Interviewer: The target is the ribonuclease VapC from Sphingomonas: MICSATGRTDVPVIAVDTNVLIRLIVGDDPDQVAVALDLAARDVFYVSFTVLEEVEWVLRSRFGYGRDQIVTALRALPDLLSLRYEDDDDARWAIERYALSGELADYLHIASARAAGRFATFERRLTRRAGPDAPVPVETLG

The starting binder is an antibody Fv: VH: QVQLVQSGAEVKKPGASVKVSCKAFGYNFDTYAMHWVRQAPGQGLEWVGWIKIESGKTNYAQKFQGRVTMTRDTSISTAYMELSRLRSDDTAVYYCARFLPLIPDGDIWGQGTMVTVSS VL: DIQMTQSPSSVSASVGDRVTIACRASESISFYLNWYQQRPGKAPQLLIYAISTLQSGVPSRFSGSGSGTDFTLTINSLQPEDFATYYCQQLSGSPITFGGGTKLEIK

Folding the sequences together gives this model.
Amino acid sequence: MICSATGRTDVPVIAVDTNVLIRLIVGDDPDQVAVALDLAARDVFYVSFTVLEEVEWVLRSRFGYGRDQIVTALRALPDLLSLRYEDDDDARWAIERYALSGELADYLHIASARAAGRFATFERRLTRRAGPDAPVPVETLG
Amino acid sequence: QVQLVQSGAEVKKPGASVKVSCKAFGYNFDTYAMHWVRQAPGQGLEWVGWIKIESGKTNYAQKFQGRVTMTRDTSISTAYMELSRLRSDDTAVYYCARFLPLIPDGDIWGQGTMVTVSS
Amino acid sequence: DIQMTQSPSSVSASVGDRVTIACRASESISFYLNWYQQRPGKAPQLLIYAISTLQSGVPSRFSGSGSGTDFTLTINSLQPEDFATYYCQQLSGSPITFGGGTKLEIK
């Protein structure tokens, strides 16, 4: 019996790093793309929030992509791959807030705060941008 | 504006070589692969190979192995494809292209370079 | 190598018609299946990427579908500007390969 770290059934799960996802999104090394696709045909990809955060940063800073391009790519991944995020609902919330404004990293930090139950920031704009459906309450400090 | 601009048409004799250039504008040239695709008159599209600009790593279609060399000069954002020992059936339009499979508006093609091989 | 076979090689149709173009891969491929439109004397232009996603500015009368080895491009309600040659392309394996093309001609 094989049990994945996520508690899902007997489907094999593998955590992937940022570069695996970048190859699949950008296609900049067709040989490595083929290797990554072969793995994706056999396993469910697990993508942590820290990897998701780094993917956005690499696409923006290294590849020069704009917000709309990055959002489109991030929305497409779970539809095209057998992939799950650390928390799929929180990932979707973070991506959709990022589509409107702000930085994806900030939203993923808020999503990562579930064990603490609250999130504090000095940035009034972040509290506003997180919106009423944030995974935890966001407090602006004075 | 993102675009790829290629060198002008070439006429060559069998046995000669040709070197086509492709200058990139408006994006981070170094971080992407550049592909070369050719199209003989009235025929379909045929992939020639790619070069990963950052590393200089290349991968050529087997049909062209030993006759094609792809290089780049990152200081002027320009990729090159050289094809040697030309034959009449190398007569084609040669395109450079950037292919990005999941990024909106990521696909860019040069205007094409006609290479005619005739005696 | 993954061979891409397009059918038909040509089709005659009238403005307003619906046209379907097929593309078959010699082995199962992933979602990296694109469709291009090419007018005479011009570079190919991307219409659809990832099987079914429309490129920016492409009219909604174009659609793509399929999986595994079998893929289709559908053009609903043909317009005069749609008469061109269409190619499928796979980027799932190396080398990258294209279908043989389908020439869409006015009847």

Where do they meet?

Designer: At a largely helical target patch, with hydrophobic Leu24, Ile25, Val26, Leu37, Phe63, Tyr65 and Leu80 alongside charged Asp29, Asp31 and Arg62. Numbering is sequential along each chain, including the antibody's. All structures and binding effects here are computed, not measured.

Interviewer: The first candidate combines heavy-chain L100A and I103V in CDR-H3. Leu100 contacts target Val26 and Tyr65; Ile103 contacts target Ile25, Tyr65 and Gln69. How well does it bind?

Designer: Probably about as well as before, so the starting design remains the incumbent. Val103 keeps those partners, Ala100 only grazes the target, and hydrogen bonds to target Asp31 disappear elsewhere. The contacts don't explain the tie.

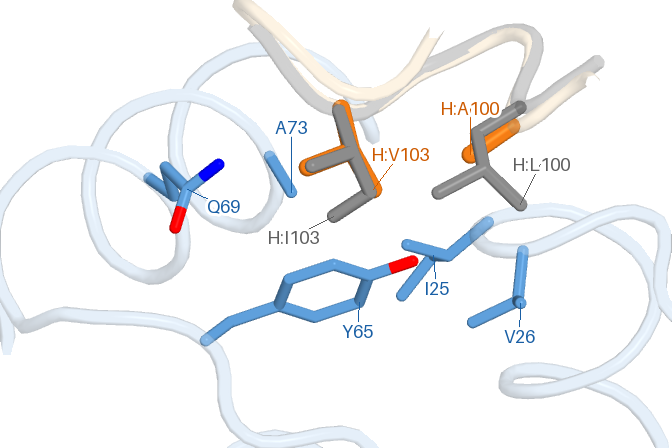
Heavy-chain L100A and I103V, with old side chains gray, new ones orange, and target Ile25, Val26, Tyr65 and Gln69 blue. Here and below, any dashes link polar atoms that lie close in one sampled model; a bond that most other predictions lack is treated as absent in the text.

Interviewer: Light-chain framework Tyr49 brushes target Thr72, and CDR-L3 Ser94 hydrogen-bonds to target Asp31. Is binding preserved with Y49G and S94G?

Designer: No, it's predicted to fall. Both contacts go, as does heavy-chain Asn28's hydrogen bond to target Arg62. The glycines may also loosen the backbone.

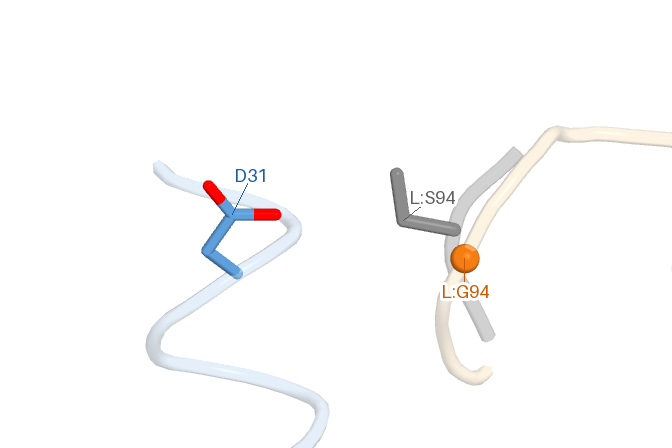
Light-chain S94G beside target Asp31.

Interviewer: Take heavy-chain I103V alone, where isoleucine meets target Ile25, Tyr65 and Gln69. Is the effect on affinity positive, negative or null?

Designer: Negative, by prediction. Valine loses target Ile25, and heavy-chain Leu100 loses target Val26. Valine does reach Ile25 alongside L100A, so its fit probably depends on the surrounding loop.

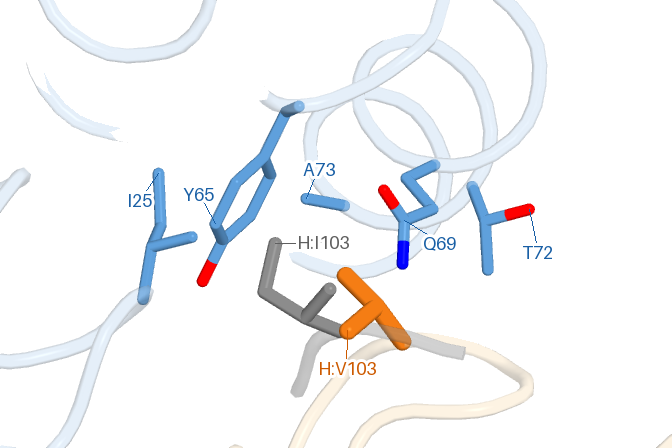
Heavy-chain I103V with target Ile25, Tyr65 and Gln69.

Interviewer: In CDR-L1, Ser30 touches target Leu37, while Tyr32 rests against target Leu24, Val33 and Leu37 and hydrogen-bonds to Leu24's backbone. How does binding shift, if at all, with light-chain S30R and Y32N?

Designer: It's expected to shift downward. Arg30 keeps Leu37 and adds target Ala41 and a hydrogen bond to Ala40's backbone, but Asn32 only skims the surface. Losing the tyrosine plausibly outweighs those gains.

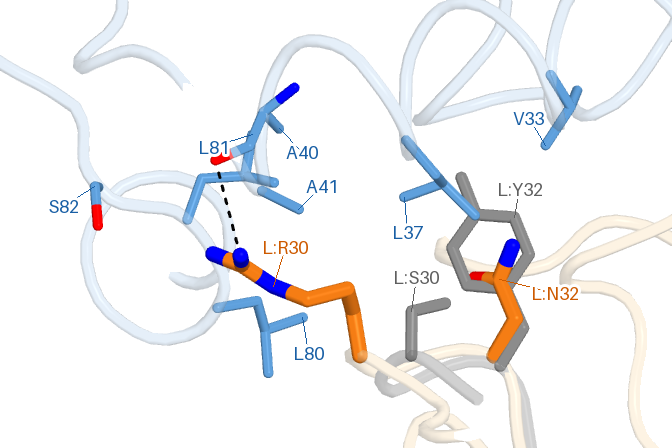
Light-chain S30R and Y32N with target Val33, Leu37, Ala40 and Ala41.

Interviewer: Heavy-chain Tyr32, in CDR-H1, contacts target Val26, Phe63 and Tyr65, hydrogen-bonding to Tyr65 and Phe63's backbone. What would you expect from heavy-chain Y32F plus Y32V at the light-chain tyrosine just discussed?

Designer: Probably weaker binding. Phenylalanine keeps the packing without the hydrogen bonds, while valine retains only target Leu37. I suspect the light-chain loss, though this pair doesn't isolate it.

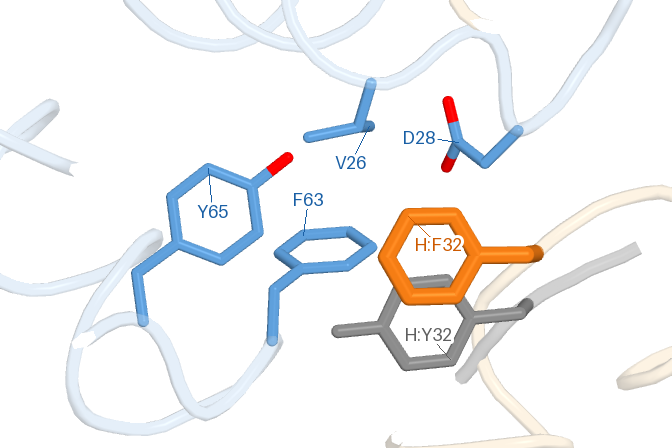
Heavy-chain Y32F with target Val26, Phe63 and Tyr65.

Interviewer: Heavy-chain Asn59, in CDR-H2, hydrogen-bonds to target Asp31. Light-chain Phe31, in CDR-L1, lies against target Leu37, Leu80 and Leu81. After N59K and F31W, how well does the antibody bind?

Designer: Probably less well. Lys59 forms a salt bridge with Asp31 and Trp31 keeps the leucines, but light-chain Tyr32 loses its packing against target Leu24. The larger ring may disturb its neighbour.

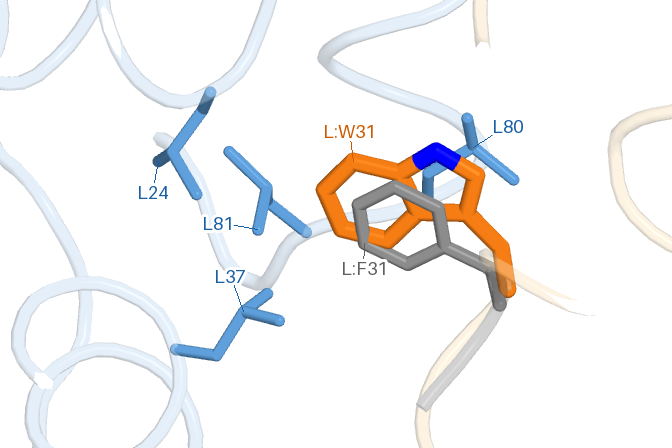
Light-chain F31W with target Leu24, Leu37, Leu80 and Leu81.

Interviewer: Is binding preserved with light-chain F31W alone, replacing the phenylalanine on those same leucines?

Designer: No, predicted binding is reduced. The complex has no reliable modelled arrangement, so crowding is only a guess.

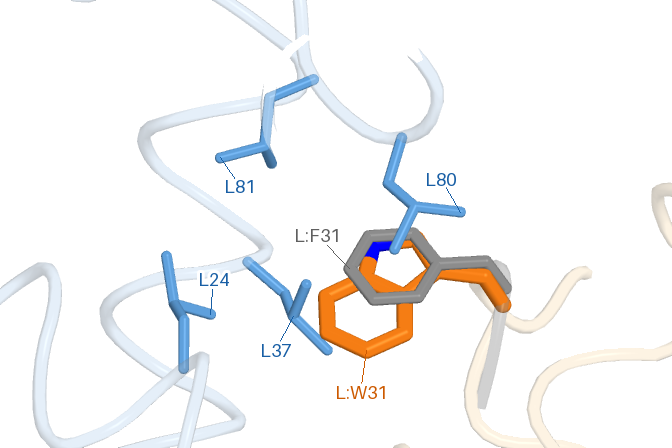
Light-chain F31W near target Leu24, Leu37, Leu80 and Leu81.

Interviewer: Light-chain Ser92, in CDR-L3, lightly contacts target Ala34 and Leu37. Is S92F positive, negative or null for affinity?

Designer: Strongly negative in the prediction. The placement is too uncertain to read contacts from, but there may be no room for a ring.

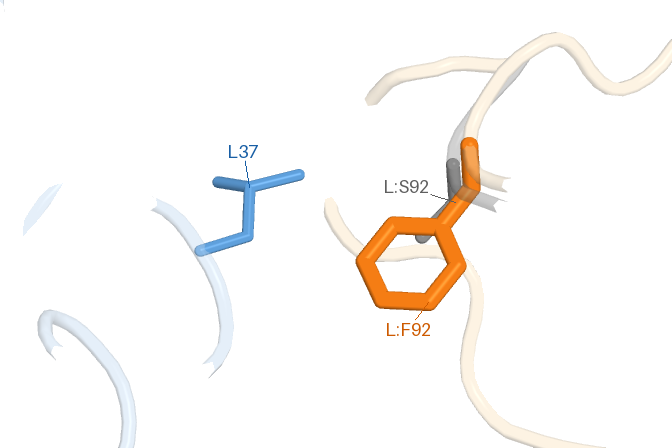
Light-chain S92F beside target Leu37.

Interviewer: Heavy-chain Leu100 contacts target Val26 and Tyr65, while light-chain Gly93, in CDR-L3, has no consistent partner. How does binding shift, if at all, with L100A and G93S?

Designer: It's predicted to shift upward, and this candidate becomes the incumbent. Ala100 merely brushes target Ile25, Val26 and Tyr65, Ser93 finds no lasting contact, and hydrogen bonds to target Asp31 disappear. The contacts don't explain the gain, and neither swap can take sole credit.

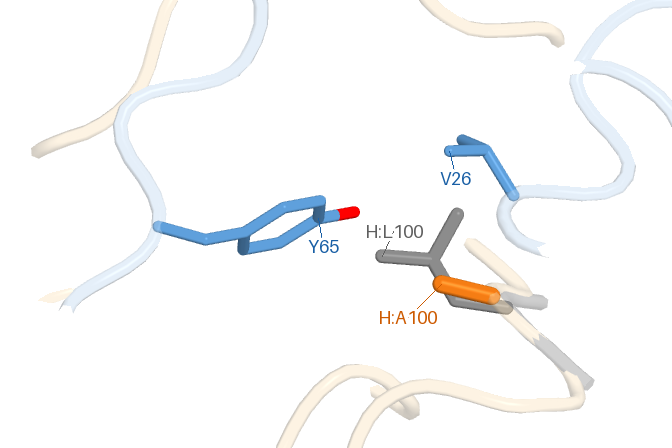
Heavy-chain L100A with target Val26 and Tyr65.

Interviewer: Light-chain Phe31 still meets target Leu37, Leu80 and Leu81. What would you expect F31V to do to binding strength?

Designer: Probably nothing much, so the incumbent stays. Valine holds only Leu80, suggesting the ring's wider coverage is dispensable.

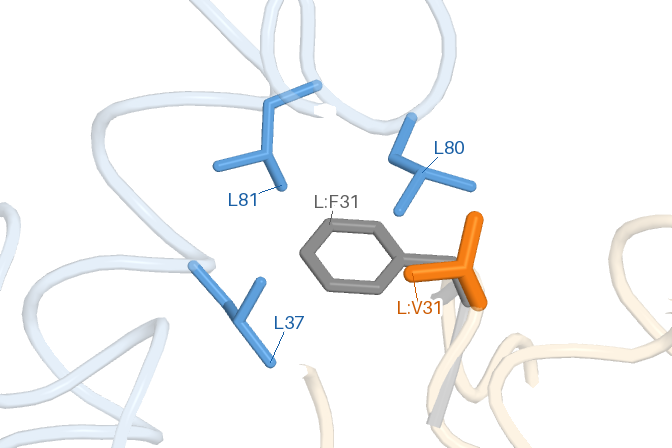
Light-chain F31V with target Leu37, Leu80 and Leu81.

Interviewer: In the incumbent, heavy-chain Tyr32 contacts target Val26, Phe63 and Tyr65 and hydrogen-bonds to Tyr65. After Y32F alone, how well does it bind?

Designer: Probably better than before, and the swap is carried forward. The ring keeps its partners without the hydrogen bond. In this hydrophobic setting, stripping water from the hydroxyl may cost more than its bond repays.

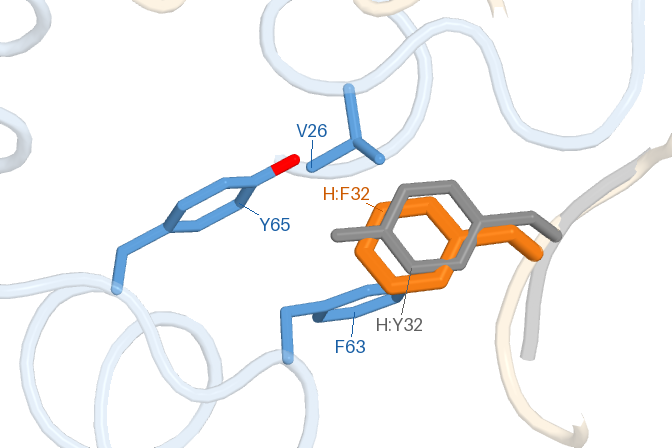
Heavy-chain Y32F beside target Val26, Phe63 and Tyr65.

Interviewer: Heavy-chain Leu102, in CDR-H3, sits against target Leu24, Ile25 and Leu80, with a backbone-to-backbone hydrogen bond to Ile25. Light-chain Ser94 now grazes target Pro30 and Asp31. Is binding preserved with L102W and S94W?

Designer: No, it's predicted to fall sharply. Trp102 adds target Leu77 and Leu81, and Trp94 packs and hydrogen-bonds with target Pro30. But the Ile25 backbone bond goes, and heavy-chain Phe32 loses target Tyr65. The added bulk probably displaces the loops.

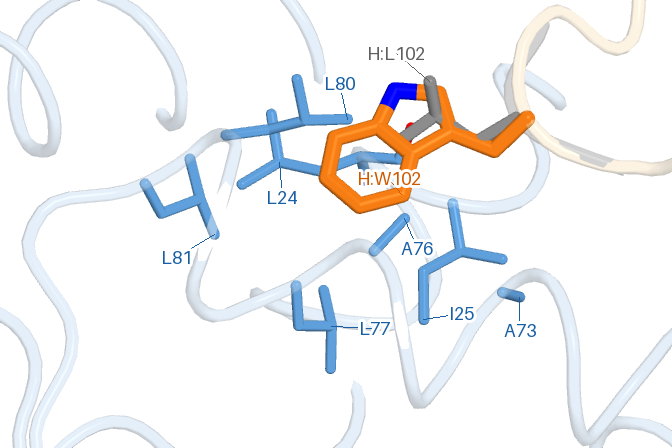
Heavy-chain L102W with target Leu24, Ile25, Leu77, Leu80 and Leu81.

Interviewer: Heavy-chain Glu54, in CDR-H2, forms a salt bridge with target Arg62. Light-chain Ala50, in CDR-L2, just reaches target Leu80. Is the effect of E54S with A50S positive, negative or null?

Designer: Negative for computed affinity. Neither serine holds on to the target. The missing charge pair is a likely cause, though the swaps aren't separated.

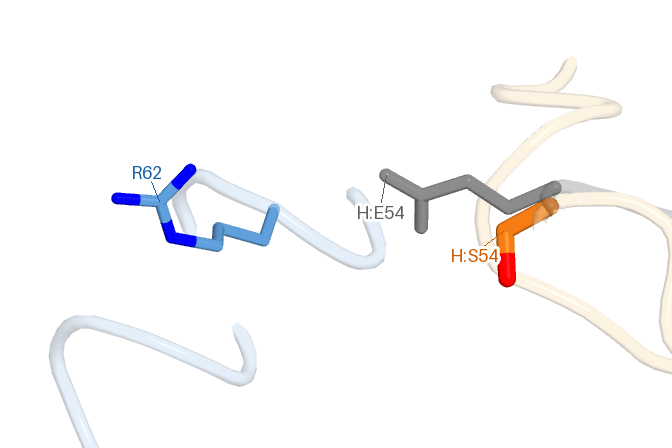
Heavy-chain E54S beside target Arg62.

Interviewer: On this incumbent, with light-chain Phe31 against target Leu37, Leu80 and Leu81, does F31W shift binding?

Designer: It shifts downward in the model. Tryptophan keeps those leucines and adds target Leu24 and a hydrogen bond to Leu80's backbone, so the contacts don't explain the drop. Every candidate with this swap fares worse, which suggests its size carries a cost.

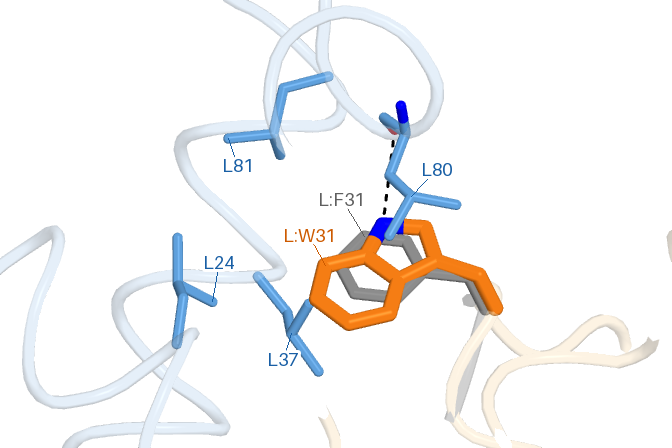
Light-chain F31W among target Leu24, Leu37, Leu80 and Leu81.

Interviewer: Heavy-chain Thr31, in CDR-H1, contacts target Arg62 and Phe63, and light-chain Ser92 skims target Ala34 and Leu37. What should T31M with S92W do to binding?

Designer: Probably weaken it greatly. Met31 keeps its partners and Trp92 presses against Leu37. Heavy-chain Lys52 gains a salt bridge to target Asp31, but heavy-chain Glu54 loses its bridge and CDR-L1 loses some packing. Given S92F, I suspect a ring at light-chain 92 pushes the interface out of position.

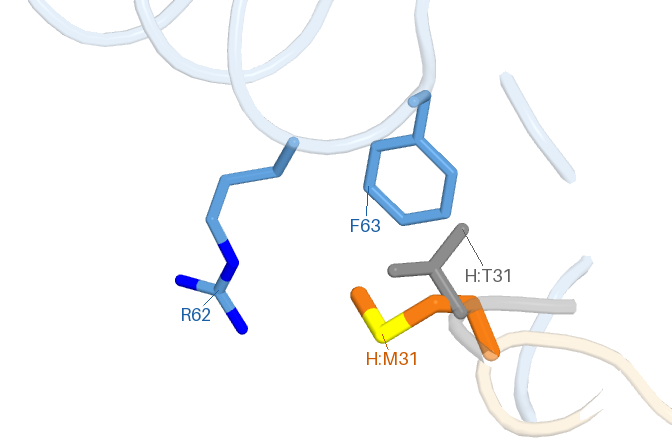
Heavy-chain T31M with target Arg62 and Phe63.

Interviewer: Heavy-chain Pro101, in CDR-H3, rests on target Val26 and Gly27. After P101V, how well does the antibody bind?

Designer: Probably about as well, leaving the incumbent in place. Valine trades Gly27 for target Ile25. Light-chain Ser94 regains its bond to target Asp31, while light-chain Phe31 loses target Leu37. These changes may cancel.

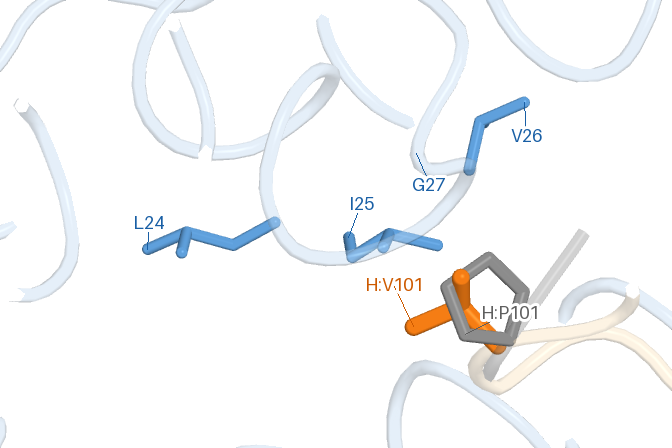
Heavy-chain P101V with target Ile25, Val26 and Gly27.

Interviewer: Heavy-chain P101F replaces that same proline, and heavy-chain T31A replaces the threonine against target Arg62 and Phe63. Is binding preserved with both?

Designer: Preserved and improved, by prediction, making this the incumbent. Ala31 keeps threonine's partners, and Phe101 keeps target Val26 and Gly27 while reaching Val33. That added hydrophobic contact may help, but either swap could contribute.

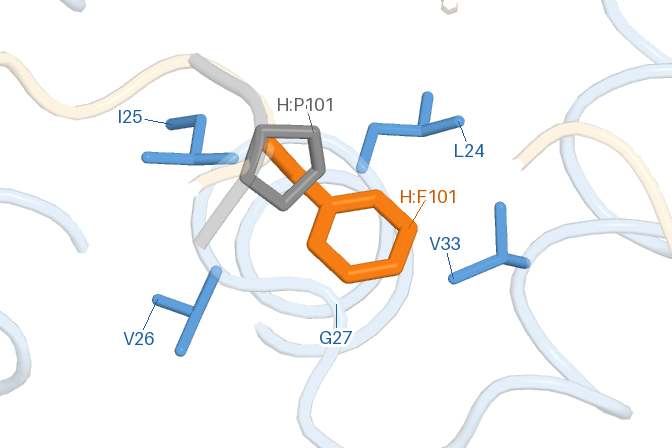
Heavy-chain P101F with target Val26, Gly27 and Val33.

Interviewer: Which design comes out best overall?

Designer: That one, carrying heavy-chain T31A, Y32F, L100A and P101F with light-chain G93S. It's predicted to bind far better than the start, and its interface is modelled with confidence.

Its sequence is: VH: QVQLVQSGAEVKKPGASVKVSCKAFGYNFDAFAMHWVRQAPGQGLEWVGWIKIESGKTNYAQKFQGRVTMTRDTSISTAYMELSRLRSDDTAVYYCARFAFLIPDGDIWGQGTMVTVSS VL: DIQMTQSPSSVSASVGDRVTIACRASESISFYLNWYQQRPGKAPQLLIYAISTLQSGVPSRFSGSGSGTDFTLTINSLQPEDFATYYCQQLSSSPITFGGGTKLEIK

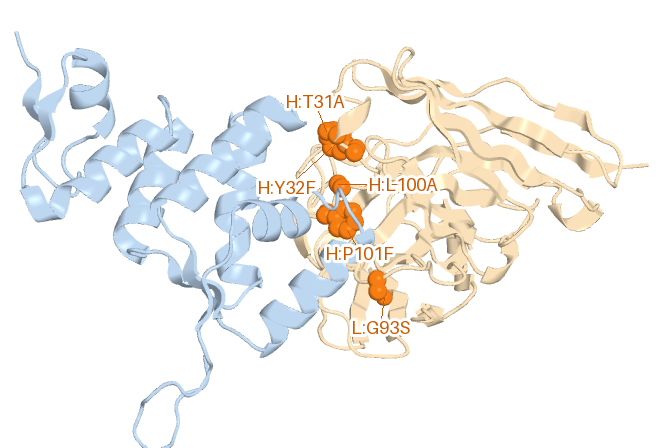
The final complex, with the target pale blue, the binder pale orange, and side chains that differ from the start as orange spheres.

Interviewer: So what does this target want from a binder?

Designer: The predictions favor hydrophobic side chains that fit without crowding. In the heavy chain, that means Phe32 against target Val26, Phe63 and Tyr65, Phe101 reaching target Val33, and Leu102 and Ile103 around target Ile25, with Leu102's backbone bond intact. Alanine suffices at heavy-chain 31 and 100. In the light chain, they favor Tyr32, bonded to target Leu24's backbone, and phenylalanine or valine at 31.

Around that core, the best model pairs heavy-chain Glu54, Lys52 and Lys57 with target Arg62, Asp29 and Asp31, respectively.

The predictions argue against large rings at light-chain 92 and tryptophan at light-chain 31. From paired swaps, and so less certainly, they also disfavor tryptophan at heavy-chain 102 and losing light-chain Tyr32 or heavy-chain Glu54. Extra contacts alone don't guarantee better predicted binding at this site.